Designing an antibody against a bacterial PIN domain nuclease

The surface covered by this antibody was a patchwork of loops and helices, where charged side chains lay beside exposed backbone and a few hydrophobic residues. It belonged to a PIN domain nuclease from Pseudomonadota, a component of a toxin-antitoxin system. All structures and binding outcomes here were computed, and only experiments could confirm them.

The target sequence was: MSEVLLDTCAVIWTGGGSEISDAARDRLNEARLGGERTHVSPFTAWELGILVSRGRLRLTRAPADWFEDYVARGEMSLAPLSARILAESSQLPGEPPGDPADRVIIATARSENLTIVTRDRLILRYAAEGHVRAMAC

The starting antibody, a pair of heavy and light variable domains, was: VH: QVQLVQSGAEVKKPGASVKVSCKAFGYTFTNYAIHWVRQAPGQGLEWVGWINPKSGNTRYAQKFQGRVTMTRDTSISTAYMELSRLRSDDTAVYYCARRKASRSAILASWGQGTMVTVSS VL: DIQMTQSPSSVSASVGDRVTIACQASQYILIALNWYQQRPGKAPQLLIYKASNLESGVPSRFSGSGSGTDFTLTINSLQPEDFATYYCQQYAYSHLTFGGGTKLEIK

Structure prediction before any mutation:
Amino acid sequence: MSEVLLDTCAVIWTGGGSEISDAARDRLNEARLGGERTHVSPFTAWELGILVSRGRLRLTRAPADWFEDYVARGEMSLAPLSARILAESSQLPGEPPGDPADRVIIATARSENLTIVTRDRLILRYAAEGHVRAMAC
Amino acid sequence: QVQLVQSGAEVKKPGASVKVSCKAFGYTFTNYAIHWVRQAPGQGLEWVGWINPKSGNTRYAQKFQGRVTMTRDTSISTAYMELSRLRSDDTAVYYCARRKASRSAILASWGQGTMVTVSS
Amino acid sequence: DIQMTQSPSSVSASVGDRVTIACQASQYILIALNWYQQRPGKAPQLLIYKASNLESGVPSRFSGSGSGTDFTLTINSLQPEDFATYYCQQYAYSHLTFGGGTKLEIK
């Protein structure tokens, strides 16, 4: 099984101590015990900021500080956010989600051979088409 | 007391493959990722990849993707790195290294190195 | 991949000197930076992890500082055993990279 990439929702849930599925918890714990790192995208920092600015999310610190602290405390790996990944997000095969953030996360996972941990039903449906790996949290 | 012991030096021709072993002592083998790092003569350190011994999951540097395979045998606490389609510029000392005690790639314990020479 | 640039590539110094070695990351890496010492013919040894933490058994004359993209290894009062090559290494991203090394030679 490939390493995991958390989408923004998964970051919020794990960062806030919210309950996640047993399968996701077990996979994340297995990676930690085996010395793997869990991946997050720098794009998630942008999404956190947008959610805060729109009143949809409250953080204990400024979004950038919160994200950096989350990455450090969790010993997360930062996925690259390259021009190639961003360009590929607009060229995804099949019927990808329309949301740009979902597309960026999907393109990142495809480029880096990662499994997306998400609650987003559109990402999960796209994964069922076989173009990316994902698991529900 | 952590110790990593590697297999002996290898001489190979271009186009061949090499498989280097790294046997772990003094800790629970499945609890820590093993990294592979190489060093060409007179040159710096270059990361090749890592393996999670528990899951068998791997991550390879882009330069080696498609030519390197990392495996392990948990029954004998041994990690392996196989490099195929060898070129003369693959001549290097290949090190295995274990992470300190955390998930972070802090390489505290190193094997003695395995010299791989690729010459025609 | 993140490029790690070390400077200088070599330095000559005397026992008792203070030496500073720089490491610069091509992208922001927080504090995810380690320093290694490699003596001739030996495997690398960890000196400093997470930018500023001394590994157990490393003499207090070694120190590390920096965050973000600019990092420094300082050796106070050089000893004969300190003449070696020093490497920085980032682990903020999934692909690890090392700096090119700084060779510290006796003057």
């Amino acid at each position: 099984m490939s390493e995991v990439l958390l989408d923004t929702c998964a970051v919020i849930w794990t960062g806030g101590g919210s309950e996640i599925s047993d399968a996701a918890r077990d996979r994340l714990n297995e990676a930690r015990l085996g010395g793997e790192r869990t991946h997050v995208s720098p794009f998630t920092a942008w999404e956190l900021g947008i959610l805060v600015s729109r009143g949809r999310l409250r953080l204990t610190r400024a979004p950038a500080d919160w994200f950096e602290d989350y990455v450090a405390r969790g010993e997360m790996s930062l996925a690259p956010l390259s021009a190639r990944i961003l360009a590929e997000s607009s060229q995804l095969p099949g019927e990808p989600p329309g949301d740009p953030a979902d597309r960026v996360i999907i393109a990142t996972a495809r480029s880096e051979n990662l499994t997306i941990v998400t609650r987003d039903r559109l990402i999960l449906r796209y994964a069922a088409e076989g173009h990316v790996r994902a698991m529900a949290c | 007391q952590v110790q990593l012991v590697q297999s002996g030096a290898e001489v190979k021709k271009p186009g061949a493959s090499v498989k280097v072993s790294c046997k772990a002592f003094g800790y629970t083998f499945t609890n820590y990722a093993i990294h592979w790092v190489r060093q060409a003569p007179g040159q710096g350190l270059e990361w090749v990849g890592w393996i999670n011994p528990k899951s068998g999951n791997t991550r390879y540097a882009q330069k080696f993707q498609g030519r390197v395979t990392m495996t392990r045998d948990t029954s004998i606490s041994t990690a392996y790195m196989e490099l195929s389609r060898l070129r003369s510029d693959d001549t290097a000392v290949y090190y295995c290294a274990r992470r300190k005690a955390s998930r972070s790639a802090i390489l505290a314990s190193w094997g003695q190195g395995t010299m791989v020479t690729v010459s025609s | 991949d993140i490029q790690m640039t070390q400077s200088p590539s070599s330095v000559s110094a005397s026992v008792g000197d203070r030496v500073t070695i720089a490491c610069q990351a091509s992208q922001y890496i927080l504090i995810a930076l380690n320093w290694y010492q490699q003596r001739p013919g030996k495997a690398p040894q960890l000196l400093i992890y997470k930018a500023s933490n001394l590994e157990s058994g490393v003499p207090s004359r070694f120190s590390g500082s920096g965050s973000g993209t600019d990092f420094t290894l300082t050796i106070n009062s050089l000893q004969p055993e300190d003449f070696a090559t020093y490497y920085c290494q980032q682990y903020a991203y999934s692909h690890l990279t090392f700096g090119g090394g700084t060779k510290l030679e006796i003057k």

Numbering ran sequentially along each chain, and antibody residues are marked heavy or light. Each round was compared with the reference, the best design up to that point.

Round 1 tested light S94P in the third light loop, where the serine's backbone formed a hydrogen bond with target Ser77. What the mutation produced was weaker predicted binding. The variant could not be placed reliably on the target. Proline lacks a backbone NH and restricts loop shape, which may have disturbed that bond in the starting design.

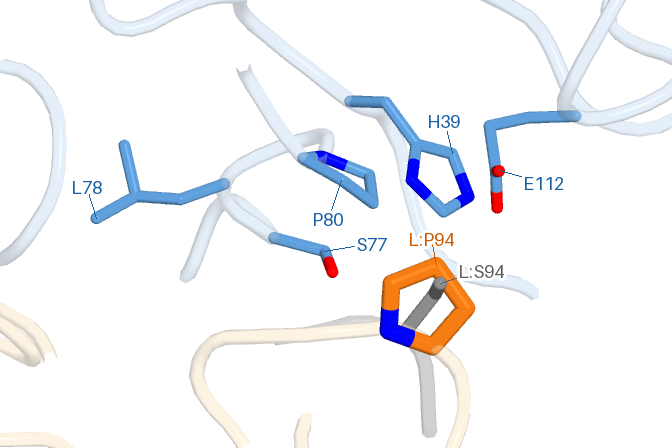
Light S94P is shown with the old side chain in gray, the new one in orange, and target residues including His39, Ser77 and Pro80 in blue. Dashes in these pictures mark polar contacts in a single prediction; some don't hold up in repeat predictions, and the text doesn't count them.

Round 2 combined heavy R103F + light A92L. Heavy Arg103 lay against target Glu75 and the like-charged Arg32, and hydrogen-bonded to the backbone of target Gly74. Light Ala92 shared a backbone-to-backbone hydrogen bond with target Leu78. The pair was predicted to weaken binding, and no dependable arrangement emerged. Any relief of charge repulsion was perhaps outweighed by lost polar contacts or crowding by the leucine, but the two mutations could not be separated.

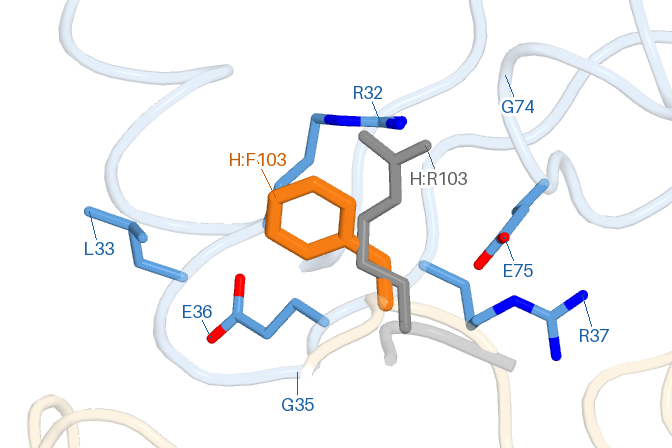
Heavy R103F is shown with target Arg32, Gly74 and Glu75.

Round 3 tried light A92T alone, again replacing the alanine bonded to target Leu78. According to the prediction, this variant bound worse than the reference. Its position on the target was uncertain. Threonine branches close to the backbone, so it plausibly hindered the close approach that two backbones need to pair.

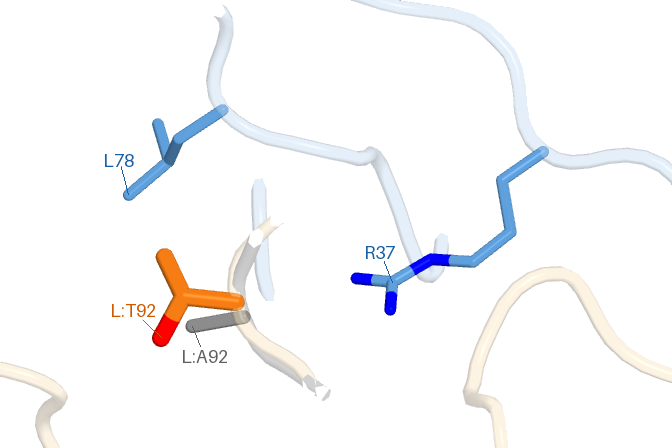
Light A92T is laid onto the earlier design's pose beside target Arg37 and Leu78.

Round 4 brought heavy S102K + light Y91E. Heavy Ser102 had no lasting target contact, while the backbone of light Tyr91 hydrogen-bonded to target Arg37. The result was weaker computed binding, so the starting design remained the reference. With no trustworthy complex to inspect, the cause stayed open, although a charge added to such a mixed surface can meet repulsion as easily as attraction.

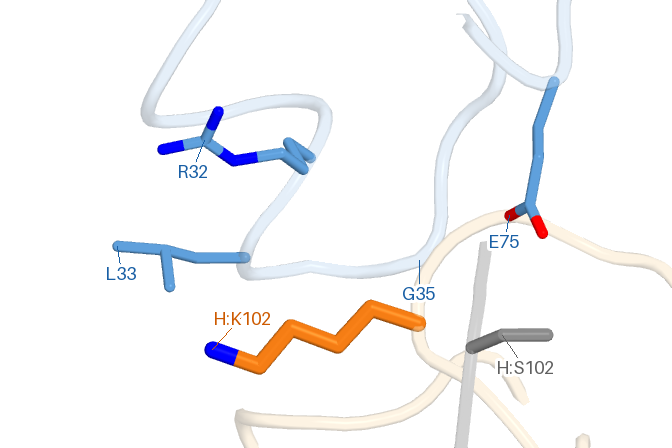
Heavy S102K is laid onto the earlier design's pose near target Arg32, Leu33 and Glu75.

Round 5 tested heavy L107F + light A32L, at two positions without steady target contacts. The pair improved predicted binding and became the reference. Light Leu32 and its neighbor, light Ile31, now rested against target Ala72, while heavy Phe107 still made no steady contact. Hydrogen bonds from heavy Arg103 to target Gly74 and from heavy Ser104 to target Glu75 disappeared. Better hydrophobic cover of the target helix probably repaid those losses, though the phenylalanine could have helped indirectly.

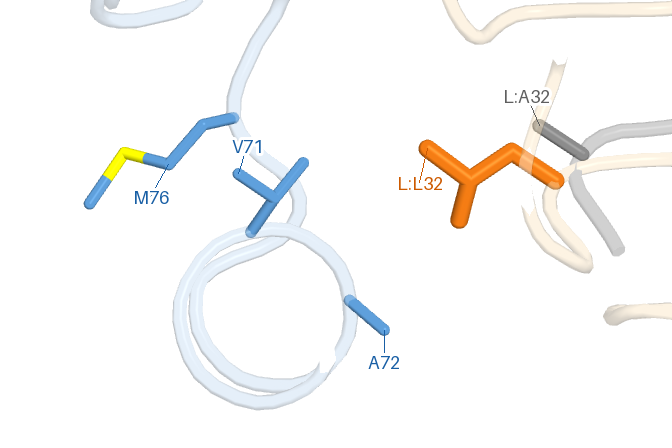
Light A32L is shown with target Val71, Ala72 and Met76.

Round 6 combined heavy N52F + heavy R99K. Heavy Asn52, in the second heavy loop, sat against target Gly34 and Glu36 and hydrogen-bonded to the glutamate. Heavy Arg99 only grazed target Gly35. The variant was predicted to bind far worse than the reference and had no reliable placement. Phenylalanine cannot donate a hydrogen bond to a carboxylate and needs more room than asparagine, which offered a likely explanation, but the lysine may also have contributed.

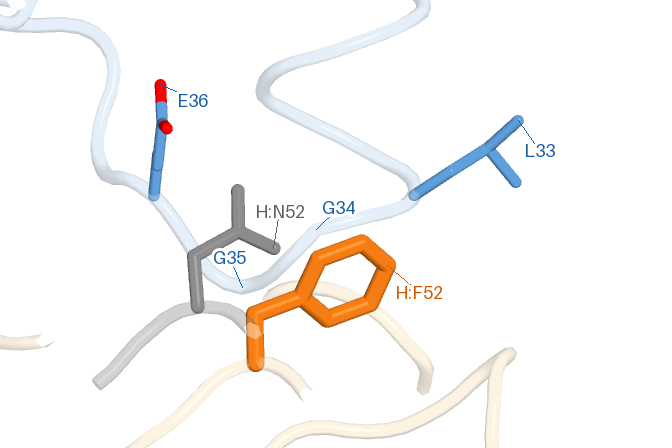
Heavy N52F is shown with target Leu33, Gly34, Gly35 and Glu36.

Round 7 paired heavy S102G + light S94P. The heavy serine still lacked a steady partner, and the light serine still bonded through its backbone to target Ser77. Together the mutations produced tighter modelled binding, and both were carried forward. Light Pro94 leaned on target His39, and heavy Gly102 brushed target Arg32 and Glu75. Heavy Arg99 gained a hydrogen bond to the backbone of target Leu33, and light Tyr91 gained packing and a hydrogen bond with target Glu75. Heavy Ser55 lost its bond to target Glu36, and light Tyr93 its contact with target Ala79. Since the proline alone had hurt in round 1, its effect may have depended on context, or the flexible glycine may have supplied the gain by letting the third heavy loop settle differently.

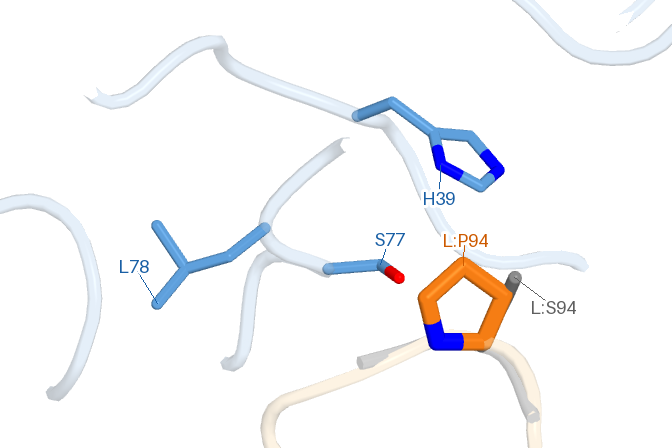
Light S94P is shown with target His39, Ser77 and Leu78.

Round 8 tried light A92H, at the alanine whose backbone still paired with target Leu78. The mutation greatly weakened predicted binding and left no convincing complex. As with threonine, the simplest inference was that a larger side chain did not fit where the backbones met.

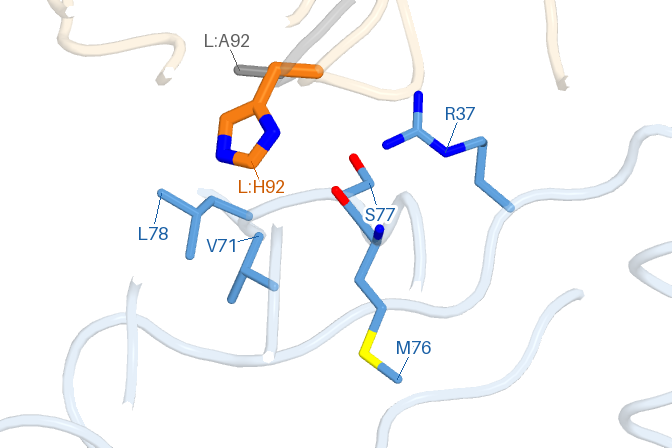
Light A92H is shown with target Arg37, Val71 and Leu78.

Round 9 tested heavy G102F + heavy A105G. The glycine lightly touched target Arg32 and Glu75, and the alanine just reached target Arg37. In the prediction, the variant bound worse than the reference. Heavy Phe102 settled against target Leu33, and heavy Ser55 regained its bond to target Glu36. However, light Tyr91 lost its hold on target Glu75, and light Lys50 its hydrogen bond to the backbone of target Ala72. A local hydrophobic gain had apparently come at the expense of the light chain's fit.

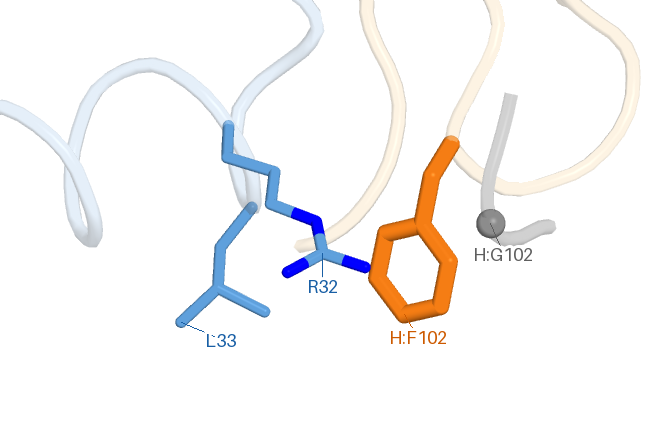
Heavy G102F is shown with target Arg32 and Leu33.

Round 10 introduced light P94W, replacing the proline that lay against target His39. What it produced was weaker computed binding. The tryptophan restored the backbone hydrogen bond to target Ser77, and heavy Arg59 gained a salt bridge with target Glu112. These gains did not explain the decline, though the large ring may have been awkward to accommodate.

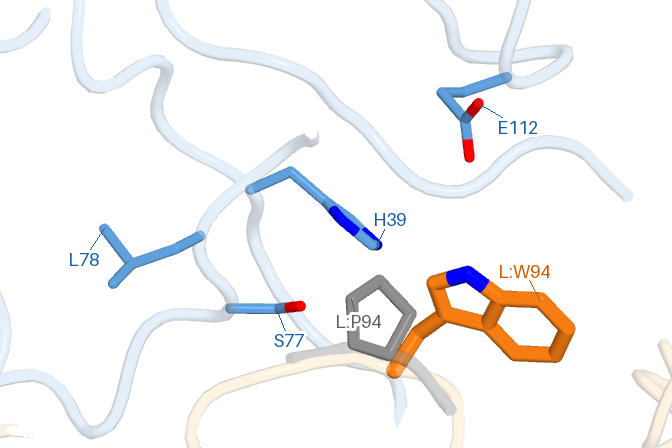
Light P94W is shown with target His39, Ser77, Leu78 and Glu112.

Round 11 combined heavy R99Q + light A92F. Heavy Arg99 bonded to the backbone of target Leu33 and lay over target Gly35, while light Ala92 paired with target Leu78. The mutations sharply weakened predicted binding, and the variant's placement was unresolved. Glutamine may have been too short to replace arginine, and phenylalanine fitted the pattern of poorly tolerated bulk at light position 92. Neither effect was isolated.

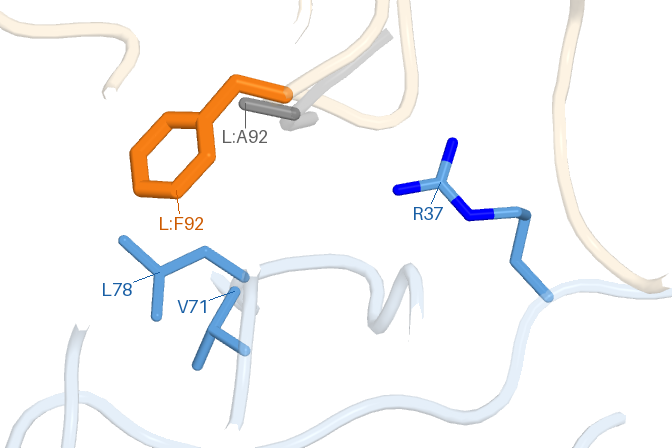
Light A92F is shown with target Arg37, Val71 and Leu78.

Round 12 tried heavy A33G + light P94S. Heavy Ala33 shared a backbone hydrogen bond with target Gly34, and light Pro94 contacted target His39. The variant was predicted to bind about as well as the reference, which was retained. Glycine preserved the backbone bond, serine recovered its bond to target Ser77, and heavy Ser104 gained one to the backbone of target Gly35. Proline therefore seemed dispensable in this setting, with serine offering a different but comparable contact.

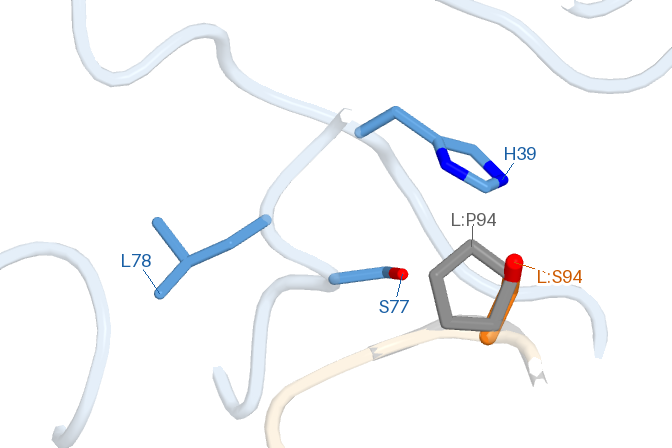
Light P94S is shown with target His39, Ser77 and Leu78.

Round 13 tested light L30I in the first light loop, where leucine lay against the target helix at Glu68 and Val71. The mutation produced much tighter predicted binding and gave the new reference. Isoleucine touched the same residues, so the contacts alone did not explain the gain. Its branch sits nearer the backbone, which may have matched the helix better or steadied the loop.

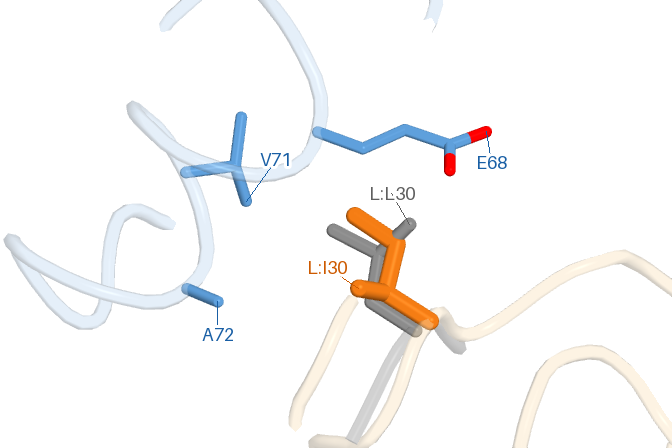
Light L30I is shown with target Glu68, Val71 and Ala72.

Round 14 paired heavy N31F + light Y91W. Heavy Asn31 skimmed target Leu33 and Gly34, while light Tyr91 packed against and hydrogen-bonded to target Arg37 and Glu75. The pair had essentially no effect on predicted binding and was not kept. The phenylalanine remained peripheral, and the tryptophan retained the tyrosine's contacts except the hydrogen bond to target Glu75. Heavy Arg103 traded its salt bridge with that glutamate for hydrogen bonds to target Arg37, Gly74 and Glu75, and heavy Ser104 lost its packing against target Arg37. Gains and losses apparently balanced.

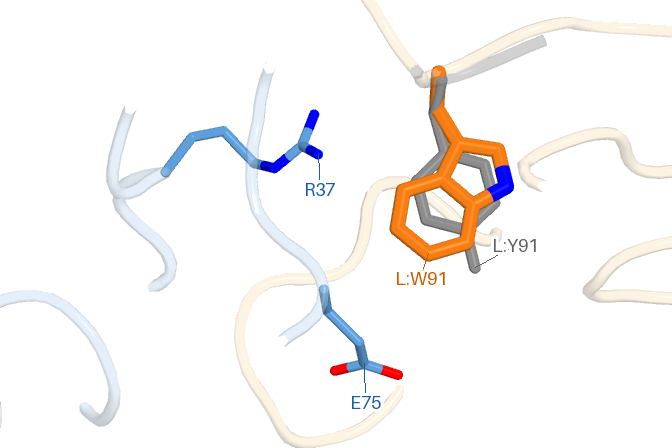
Light Y91W is shown with target Arg37 and Glu75.

The best design came from round 13 and was predicted to bind far better than the start. It carried heavy S102G + L107F and light L30I + A32L + S94P.

Its sequence was: VH: QVQLVQSGAEVKKPGASVKVSCKAFGYTFTNYAIHWVRQAPGQGLEWVGWINPKSGNTRYAQKFQGRVTMTRDTSISTAYMELSRLRSDDTAVYYCARRKAGRSAIFASWGQGTMVTVSS VL: DIQMTQSPSSVSASVGDRVTIACQASQYIIILLNWYQQRPGKAPQLLIYKASNLESGVPSRFSGSGSGTDFTLTINSLQPEDFATYYCQQYAYPHLTFGGGTKLEIK

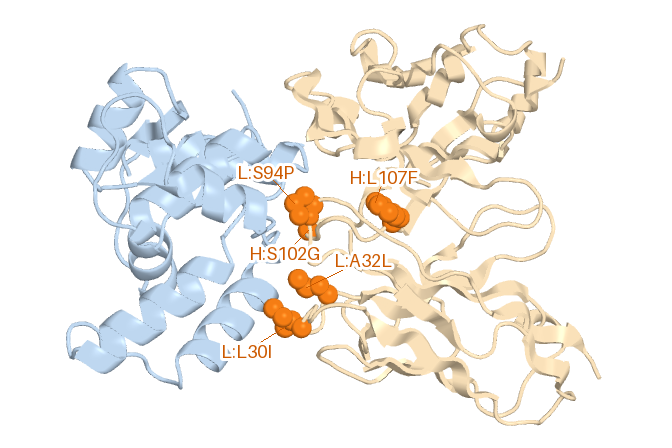
The whole final complex is shown with the target in pale blue, the antibody in pale orange, and side chains that differ from the start as orange spheres.

On the heavy chain, the predictions favored keeping a largely polar network. Heavy Asn52, Ser55 and Asn57 hydrogen-bonded to target Glu36, with heavy Trp50 packed alongside. Heavy Arg59 and Arg103 formed salt bridges with target Glu3 and Glu75, respectively, while heavy Ala33 and Arg99 held the target backbone at Gly34 and Leu33.

On the light chain, they favored aliphatic side chains against the target helix, most clearly light Ile30, with light Ile31 beside it. Light Leu32 arrived with a predicted improvement, although it was not among the final contacts. Light Tyr28 engaged target Glu68, light Lys50 and an aromatic ring at light position 91 met target Glu75, and light Ala92 and Tyr93 held target Leu78.

The predictions also favored compact residues in the third loops: alanine at light position 92, proline or serine at light position 94 depending on context, and, less certainly, glycine at heavy position 102. The clearest things to avoid were enlarging light Ala92 and placing tryptophan at light position 94. Replacing heavy Asn52, Arg99 or Arg103, or adding charge at heavy position 102 or light position 91, also looked unfavorable, though that evidence came only from paired mutations.